Engineer: The surface this antibody Fv covers is a patch of helices and neighboring loops, with hydrophobic side chains lying beside charged ones. It belongs to a calycin-like protein from Basidiobolus meristosporus CBS 931.73.

The target sequence, possibly a single domain, is: MKSFIHTLTPIIAAIGVAGALSVCPSPPPSYNLDVTKYQGKWYEIGTTWTVYNTFEKDCKCVTANYTLQENGSVQVNNTCVNTNSNTPKSIIGTAQQTDPQNNPGYLNVTFPSDEQSWLSRLMDRLDMGPNYVVVNIWGDYEIAFVGSTCQSAFWILARQPELDEAKYREVVEYATGLGYNFKIFGFKKTIQGGDNCLDQSS

The starting Fv is: VH: EVQLEQSGAELMKPGASVKISCKATGYTRKYSRQEWIKQRPGHSLEWIGEIYLTSGKTYYNEKVKGKVTFTADASSNTAYMQLSSLTSEDSAVYYCARYDIENDYWGQGTTLTVSS VL: DIELTQSPATLSVTPGDSVSLSCRASQSVMIFVHWYQQKSHESPRLLIKYAGGLASGIPSRFSGSGSGTDFTLSINSVETEDFGVYFCQQFFQEPVTFGGGTKLDIK

How does it sit?

Analyst: The light chain covers hydrophobic residues, including Trp49, Leu122, Leu126 and Phe185, while both chains meet the helix bearing Arg121, Asp124 and Arg125. H: and L: mark the binder's heavy and light chains, target residues have no prefix, and numbering is sequential along each chain. All structures and binding effects here, however plausible, are computed rather than measured.

Engineer: With that design as the baseline, what does L:E94R in CDR-L3 do?

Analyst: Predicted affinity decreases. L:Glu94 lies against Arg121 and forms a salt bridge with it, whereas the mutant has no reliable placement on the target. Reversing the charge probably turns attraction into repulsion, so the glutamate stays.

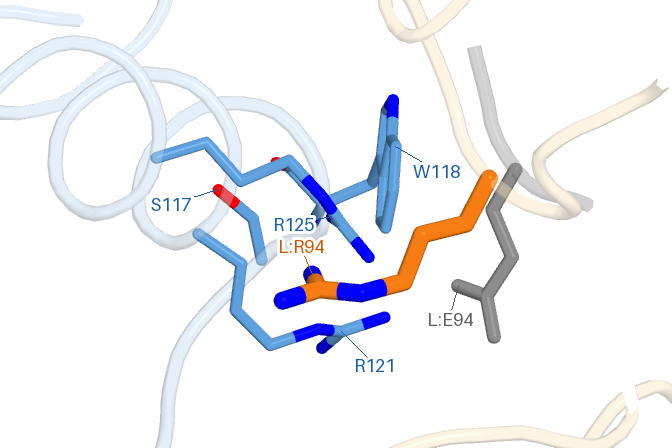
L:E94R is overlaid on the baseline pose near Trp118, Arg121 and Arg125, with the old side chain gray, the new one orange and target residues blue. Here and below, any dashes link polar atoms that lie close in one sampled model; only those that persist from model to model count as bonds in the text.

Engineer: What about H:Y59E in CDR-H2?

Analyst: It is expected to hurt. H:Tyr59 rests against Arg121, and with glutamate there the binding position becomes uncertain. An acid might seem a natural partner for arginine, but it apparently cannot replace the broad face of the ring. The baseline stands.

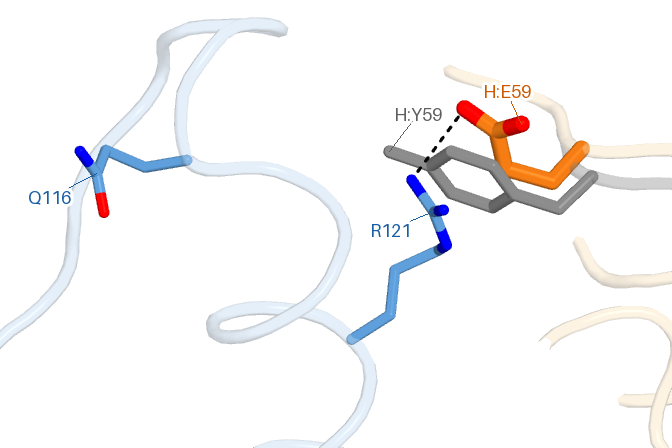
H:Y59E is shown with Gln116 and Arg121.

Engineer: And H:E35L in CDR-H1 together with H:Y52V in CDR-H2?

Analyst: The pair lowers predicted affinity and is dropped. H:Glu35 only grazes Arg125, while H:Tyr52 hydrogen-bonds to Asp124. The mutant finds no settled pose. Losing polar groups beside this charged helix may be the cause, though I cannot separate the two substitutions.

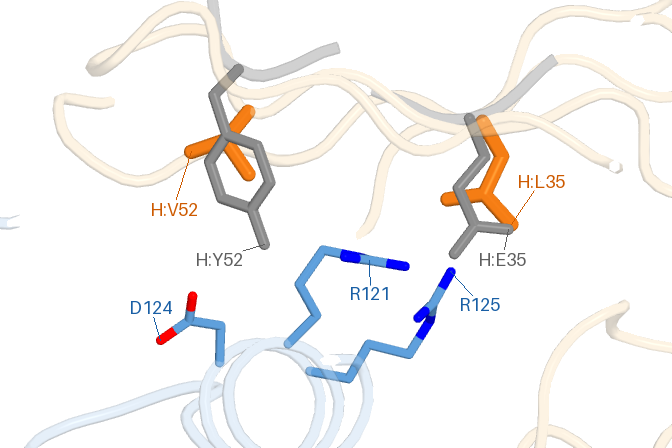
H:E35L and H:Y52V are overlaid on the baseline pose near Arg121, Asp124 and Arg125.

Engineer: How does H:E50I in CDR-H2 fare with L:M30L in CDR-L1?

Analyst: Predicted affinity is about unchanged, so the baseline stays. The pose shifts, and H:Ile50 leans on Arg121 where the glutamate had a salt bridge to Arg125. L:Leu30 keeps the methionine's contact with Trp49 but trades Ile184 and Phe185 for Leu8.

Elsewhere, H:Arg29 reaches Met128, H:Lys30 hydrogen-bonds to the Gly129 backbone and H:Tyr52 meets Arg121, while L:Tyr50 leaves Cys24. Gains and losses seem to cancel.

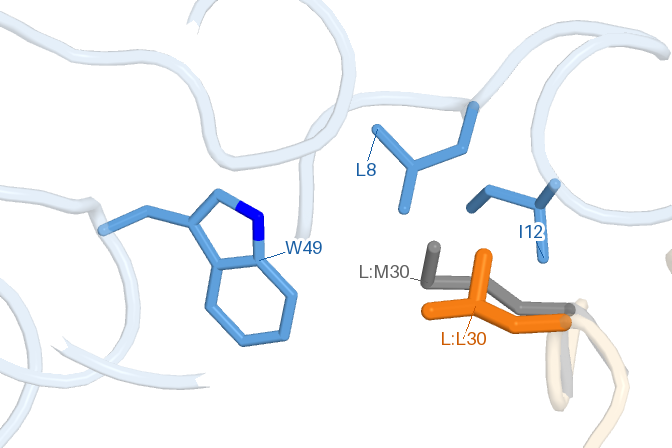
L:M30L is shown with Leu8, Ile12 and Trp49, the old binder overlaid on the new pose.

Engineer: What happens with H:Y59L?

Analyst: Predicted affinity falls, and H:Tyr59 is retained. Its contact with Arg121 gives way to an uncertain pose. Since neither glutamate nor leucine stands in for it, I infer that the flat aromatic ring suits the arginine better than charge or hydrophobicity alone.

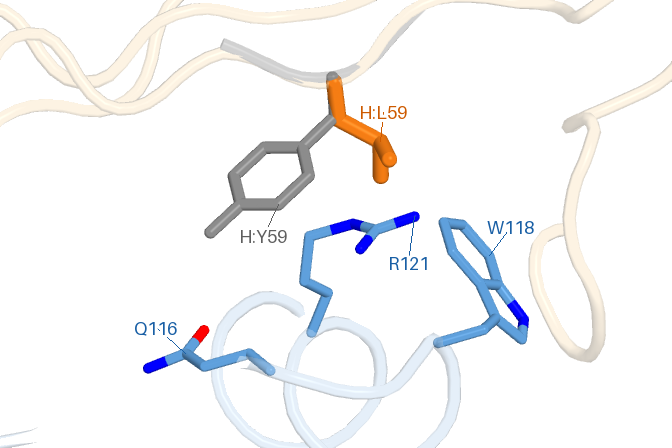
H:Y59L is overlaid on the baseline pose near Gln116, Trp118 and Arg121.

Engineer: And L:Y50E in CDR-L2?

Analyst: This substitution is expected to hurt and is not kept. L:Tyr50 nestles against Cys24, Leu126, Met128 and Cys150, and the mutant cannot be placed with confidence. Glutamate probably covers this nonpolar patch poorly and pays a price for shedding its water.

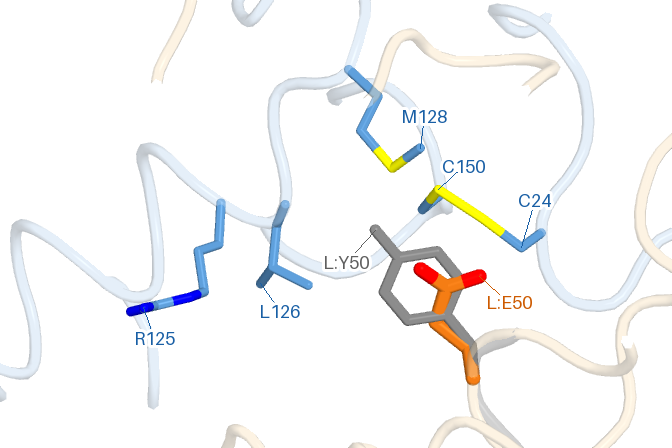
L:Y50E is overlaid on the baseline pose near Cys24, Leu126, Met128 and Cys150.

Engineer: What do H:Y52R and H:K57S, both in CDR-H2, do together?

Analyst: They decrease predicted affinity, leaving the baseline as it is. H:Tyr52 hydrogen-bonds to Asp124, and H:Lys57 holds Asp114 through a salt bridge and a hydrogen bond to its backbone. No dependable pose emerges for the mutant. Serine is likely too short to replace the lysine, and arginine could be repelled by Arg121, but either substitution might be responsible.

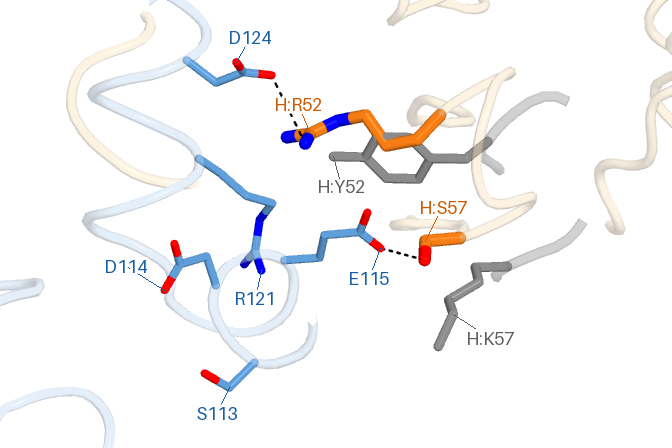
H:Y52R and H:K57S are shown with Asp114, Arg121 and Asp124.

Engineer: How about H:K30R in CDR-H1 with L:F91I in CDR-L3?

Analyst: Predicted affinity increases greatly, and this mutant becomes the baseline. L:Phe91 sits against Leu122, Arg125 and Leu126. With the smaller isoleucine there, the pose shifts, and the backbones of L:Ile91 and L:Phe92 both hydrogen-bond to Arg125. H:Lys30 merely brushes Asn108, and H:Arg30 has no lasting contact.

The shift also relieves the close approach of like charges between H:Arg33 and Arg125. It costs the bonds from H:Glu50 to Arg125 and from H:Tyr52 to Asp124. Removing the ring may let the loop settle around Arg125, but neither substitution appears alone, so the credit belongs to the pair.

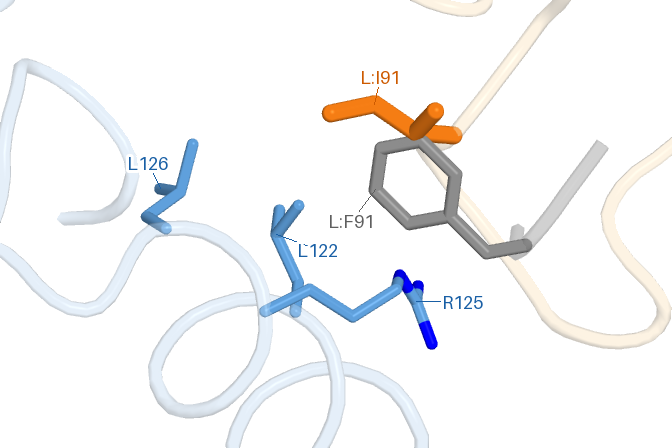
L:F91I is shown with Leu122, Arg125 and Leu126.

Engineer: What of H:I101V in CDR-H3 with L:E94Y?

Analyst: That combination is expected to hurt badly, so neither carries forward. In the new baseline, H:Ile101 touches Pro25, and L:Glu94 forms salt bridges with both Arg121 and Arg125. The mutant's position is unresolved. Loss of the acid is a plausible cause, consistent with L:E94R, though the shorter valine may contribute.

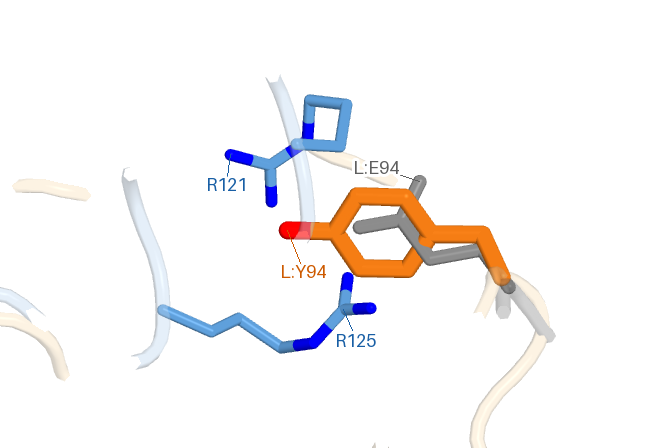
L:E94Y is overlaid on the baseline pose near Arg121 and Arg125.

Engineer: And L:F32Y in CDR-L1?

Analyst: It is expected to help, and it joins the baseline. L:Tyr32 preserves the phenylalanine's packing against Leu122, Leu126 and Phe185. It also reaches Ser152 and hydrogen-bonds to the backbone of Cys150 and Ser152, while L:Tyr50 gains contact with Pro25. As a lone substitution, it suggests that the added hydroxyl finds polar partners at the rim of the hydrophobic patch without disturbing the ring.

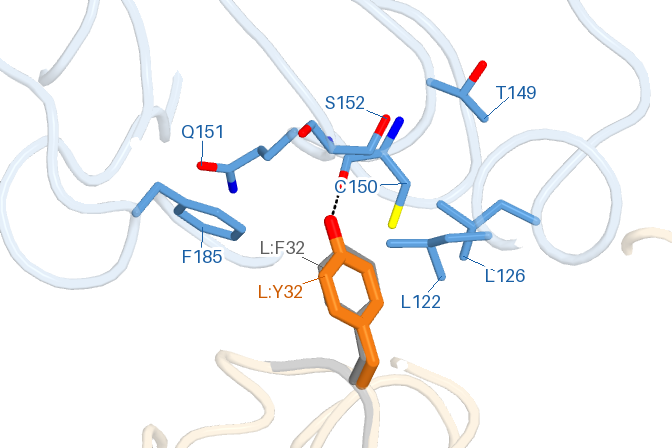
L:F32Y is shown with Leu122, Leu126, Cys150, Ser152 and Phe185.

Engineer: What follows from H:E50G with H:Y59N?

Analyst: Predicted affinity drops sharply, and the baseline holds. H:Glu50 now forms its salt bridge with Arg121, the same residue H:Tyr59 rests on. Replacing both leaves no convincing pose, probably because that arginine loses a charge partner and an aromatic one at once. This fits the other H:Tyr59 mutants but does not show how much the glutamate matters by itself.

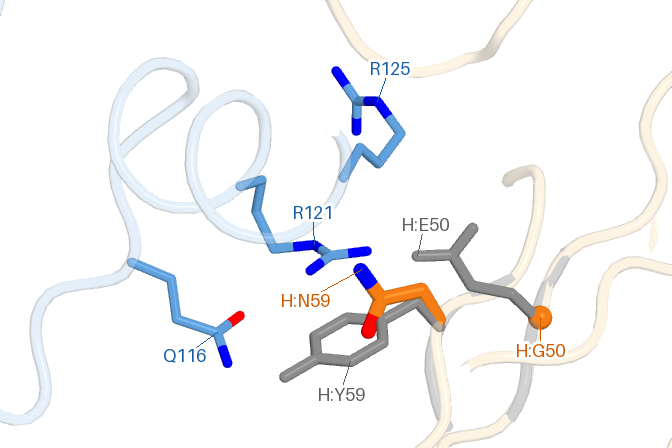
H:E50G and H:Y59N are overlaid on the baseline pose near Gln116, Arg121 and Arg125.

Engineer: How does H:Y31K in CDR-H1 do with H:D100N in CDR-H3?

Analyst: Predicted affinity increases, and both enter the baseline. H:Tyr31 has no consistent contact, whereas H:Lys31 forms a salt bridge with Asp124 and lies against Asp127. Neither H:Asp100 nor H:Asn100 steadily engages the target. Elsewhere, L:Met30 picks up Ile184 and L:Ile31 picks up Cys24. Both substitutions make the binder more positive, which may suit this acidic edge, though their shares are unknown.

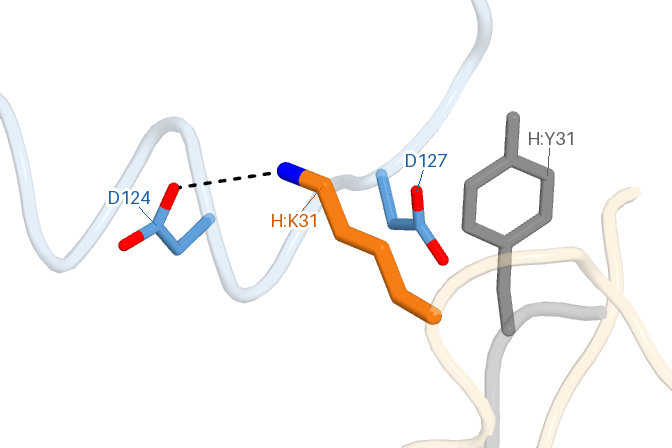
H:Y31K is shown with Asp124 and Asp127.

Engineer: What about L:M30P with L:Y32S, both in CDR-L1?

Analyst: A large decrease in predicted affinity rules them out. L:Met30 spans Trp49, Thr50, Ile184 and Phe185, while L:Tyr32 combines hydrophobic packing with its hydrogen bonds to Cys150 and Ser152. The mutant has no trustworthy pose. Serine keeps a hydroxyl but lacks the ring and its reach, and proline may distort the loop, so either could do the damage.

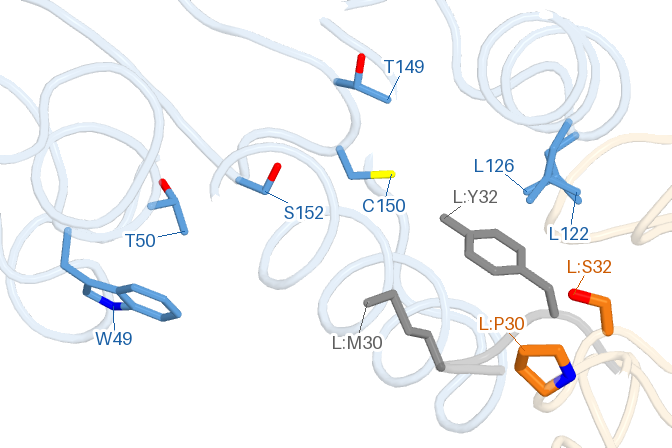
L:M30P and L:Y32S are shown with Trp49, Thr50, Leu122, Leu126, Cys150 and Ser152.

Engineer: And H:Y99M in CDR-H3?

Analyst: Predicted affinity barely moves. Neither the tyrosine nor the methionine makes sustained contact with the target, which probably explains the indifference. The baseline keeps H:Tyr99.

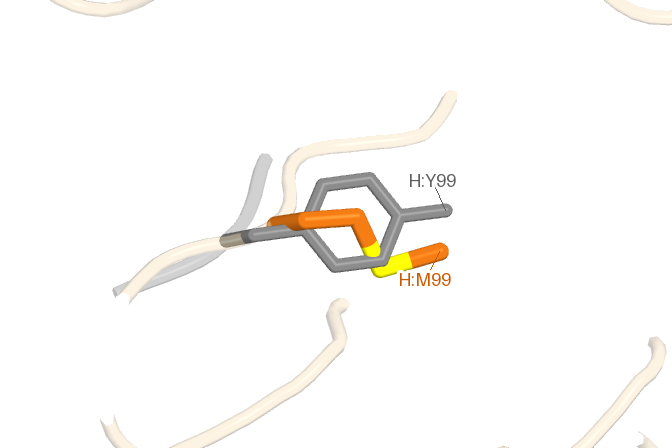
H:Y99M is shown with no target residue close enough to draw.

Engineer: Which design comes out best overall?

Analyst: The one carrying H:K30R, H:Y31K, H:D100N, L:F32Y and L:F91I. Its predicted affinity is far higher than the starting design's, and its interface is modelled with confidence.

Its sequence is: VH: EVQLEQSGAELMKPGASVKISCKATGYTRRKSRQEWIKQRPGHSLEWIGEIYLTSGKTYYNEKVKGKVTFTADASSNTAYMQLSSLTSEDSAVYYCARYNIENDYWGQGTTLTVSS VL: DIELTQSPATLSVTPGDSVSLSCRASQSVMIYVHWYQQKSHESPRLLIKYAGGLASGIPSRFSGSGSGTDFTLSINSVETEDFGVYFCQQIFQEPVTFGGGTKLDIK

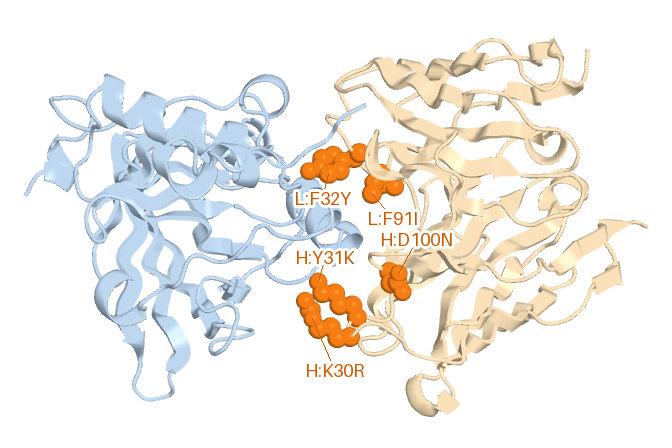
The whole final complex is shown with the target pale blue, the binder pale orange and the side chains that differ from the start as orange spheres.

Engineer: So what does this target want from a binder?

Analyst: On the hydrophobic patch, the predictions favor substantial nonpolar side chains. L:Tyr50 covers Cys24, Leu126 and Met128, and L:Met30 reaches Trp49 and Phe185. L:Tyr32 adds a hydroxyl that can bond to the backbone at Cys150 and Ser152.

Along the charged helix, they favor an acid at L:Glu94 for Arg121 and Arg125, and an aromatic ring at H:Tyr59 for Arg121. The best design also has the compact L:Ile91, with backbone bonds to Arg125, and the positive H:Lys31 facing Asp124, though each arrives with a second substitution. H:Glu50 pairs with Arg121, but one mutant in the earlier background does without that acid.

The predictions argue against a positive charge at L:94, an acid at L:50, giving up the ring at H:59, and shrinking L:30 and L:32 together.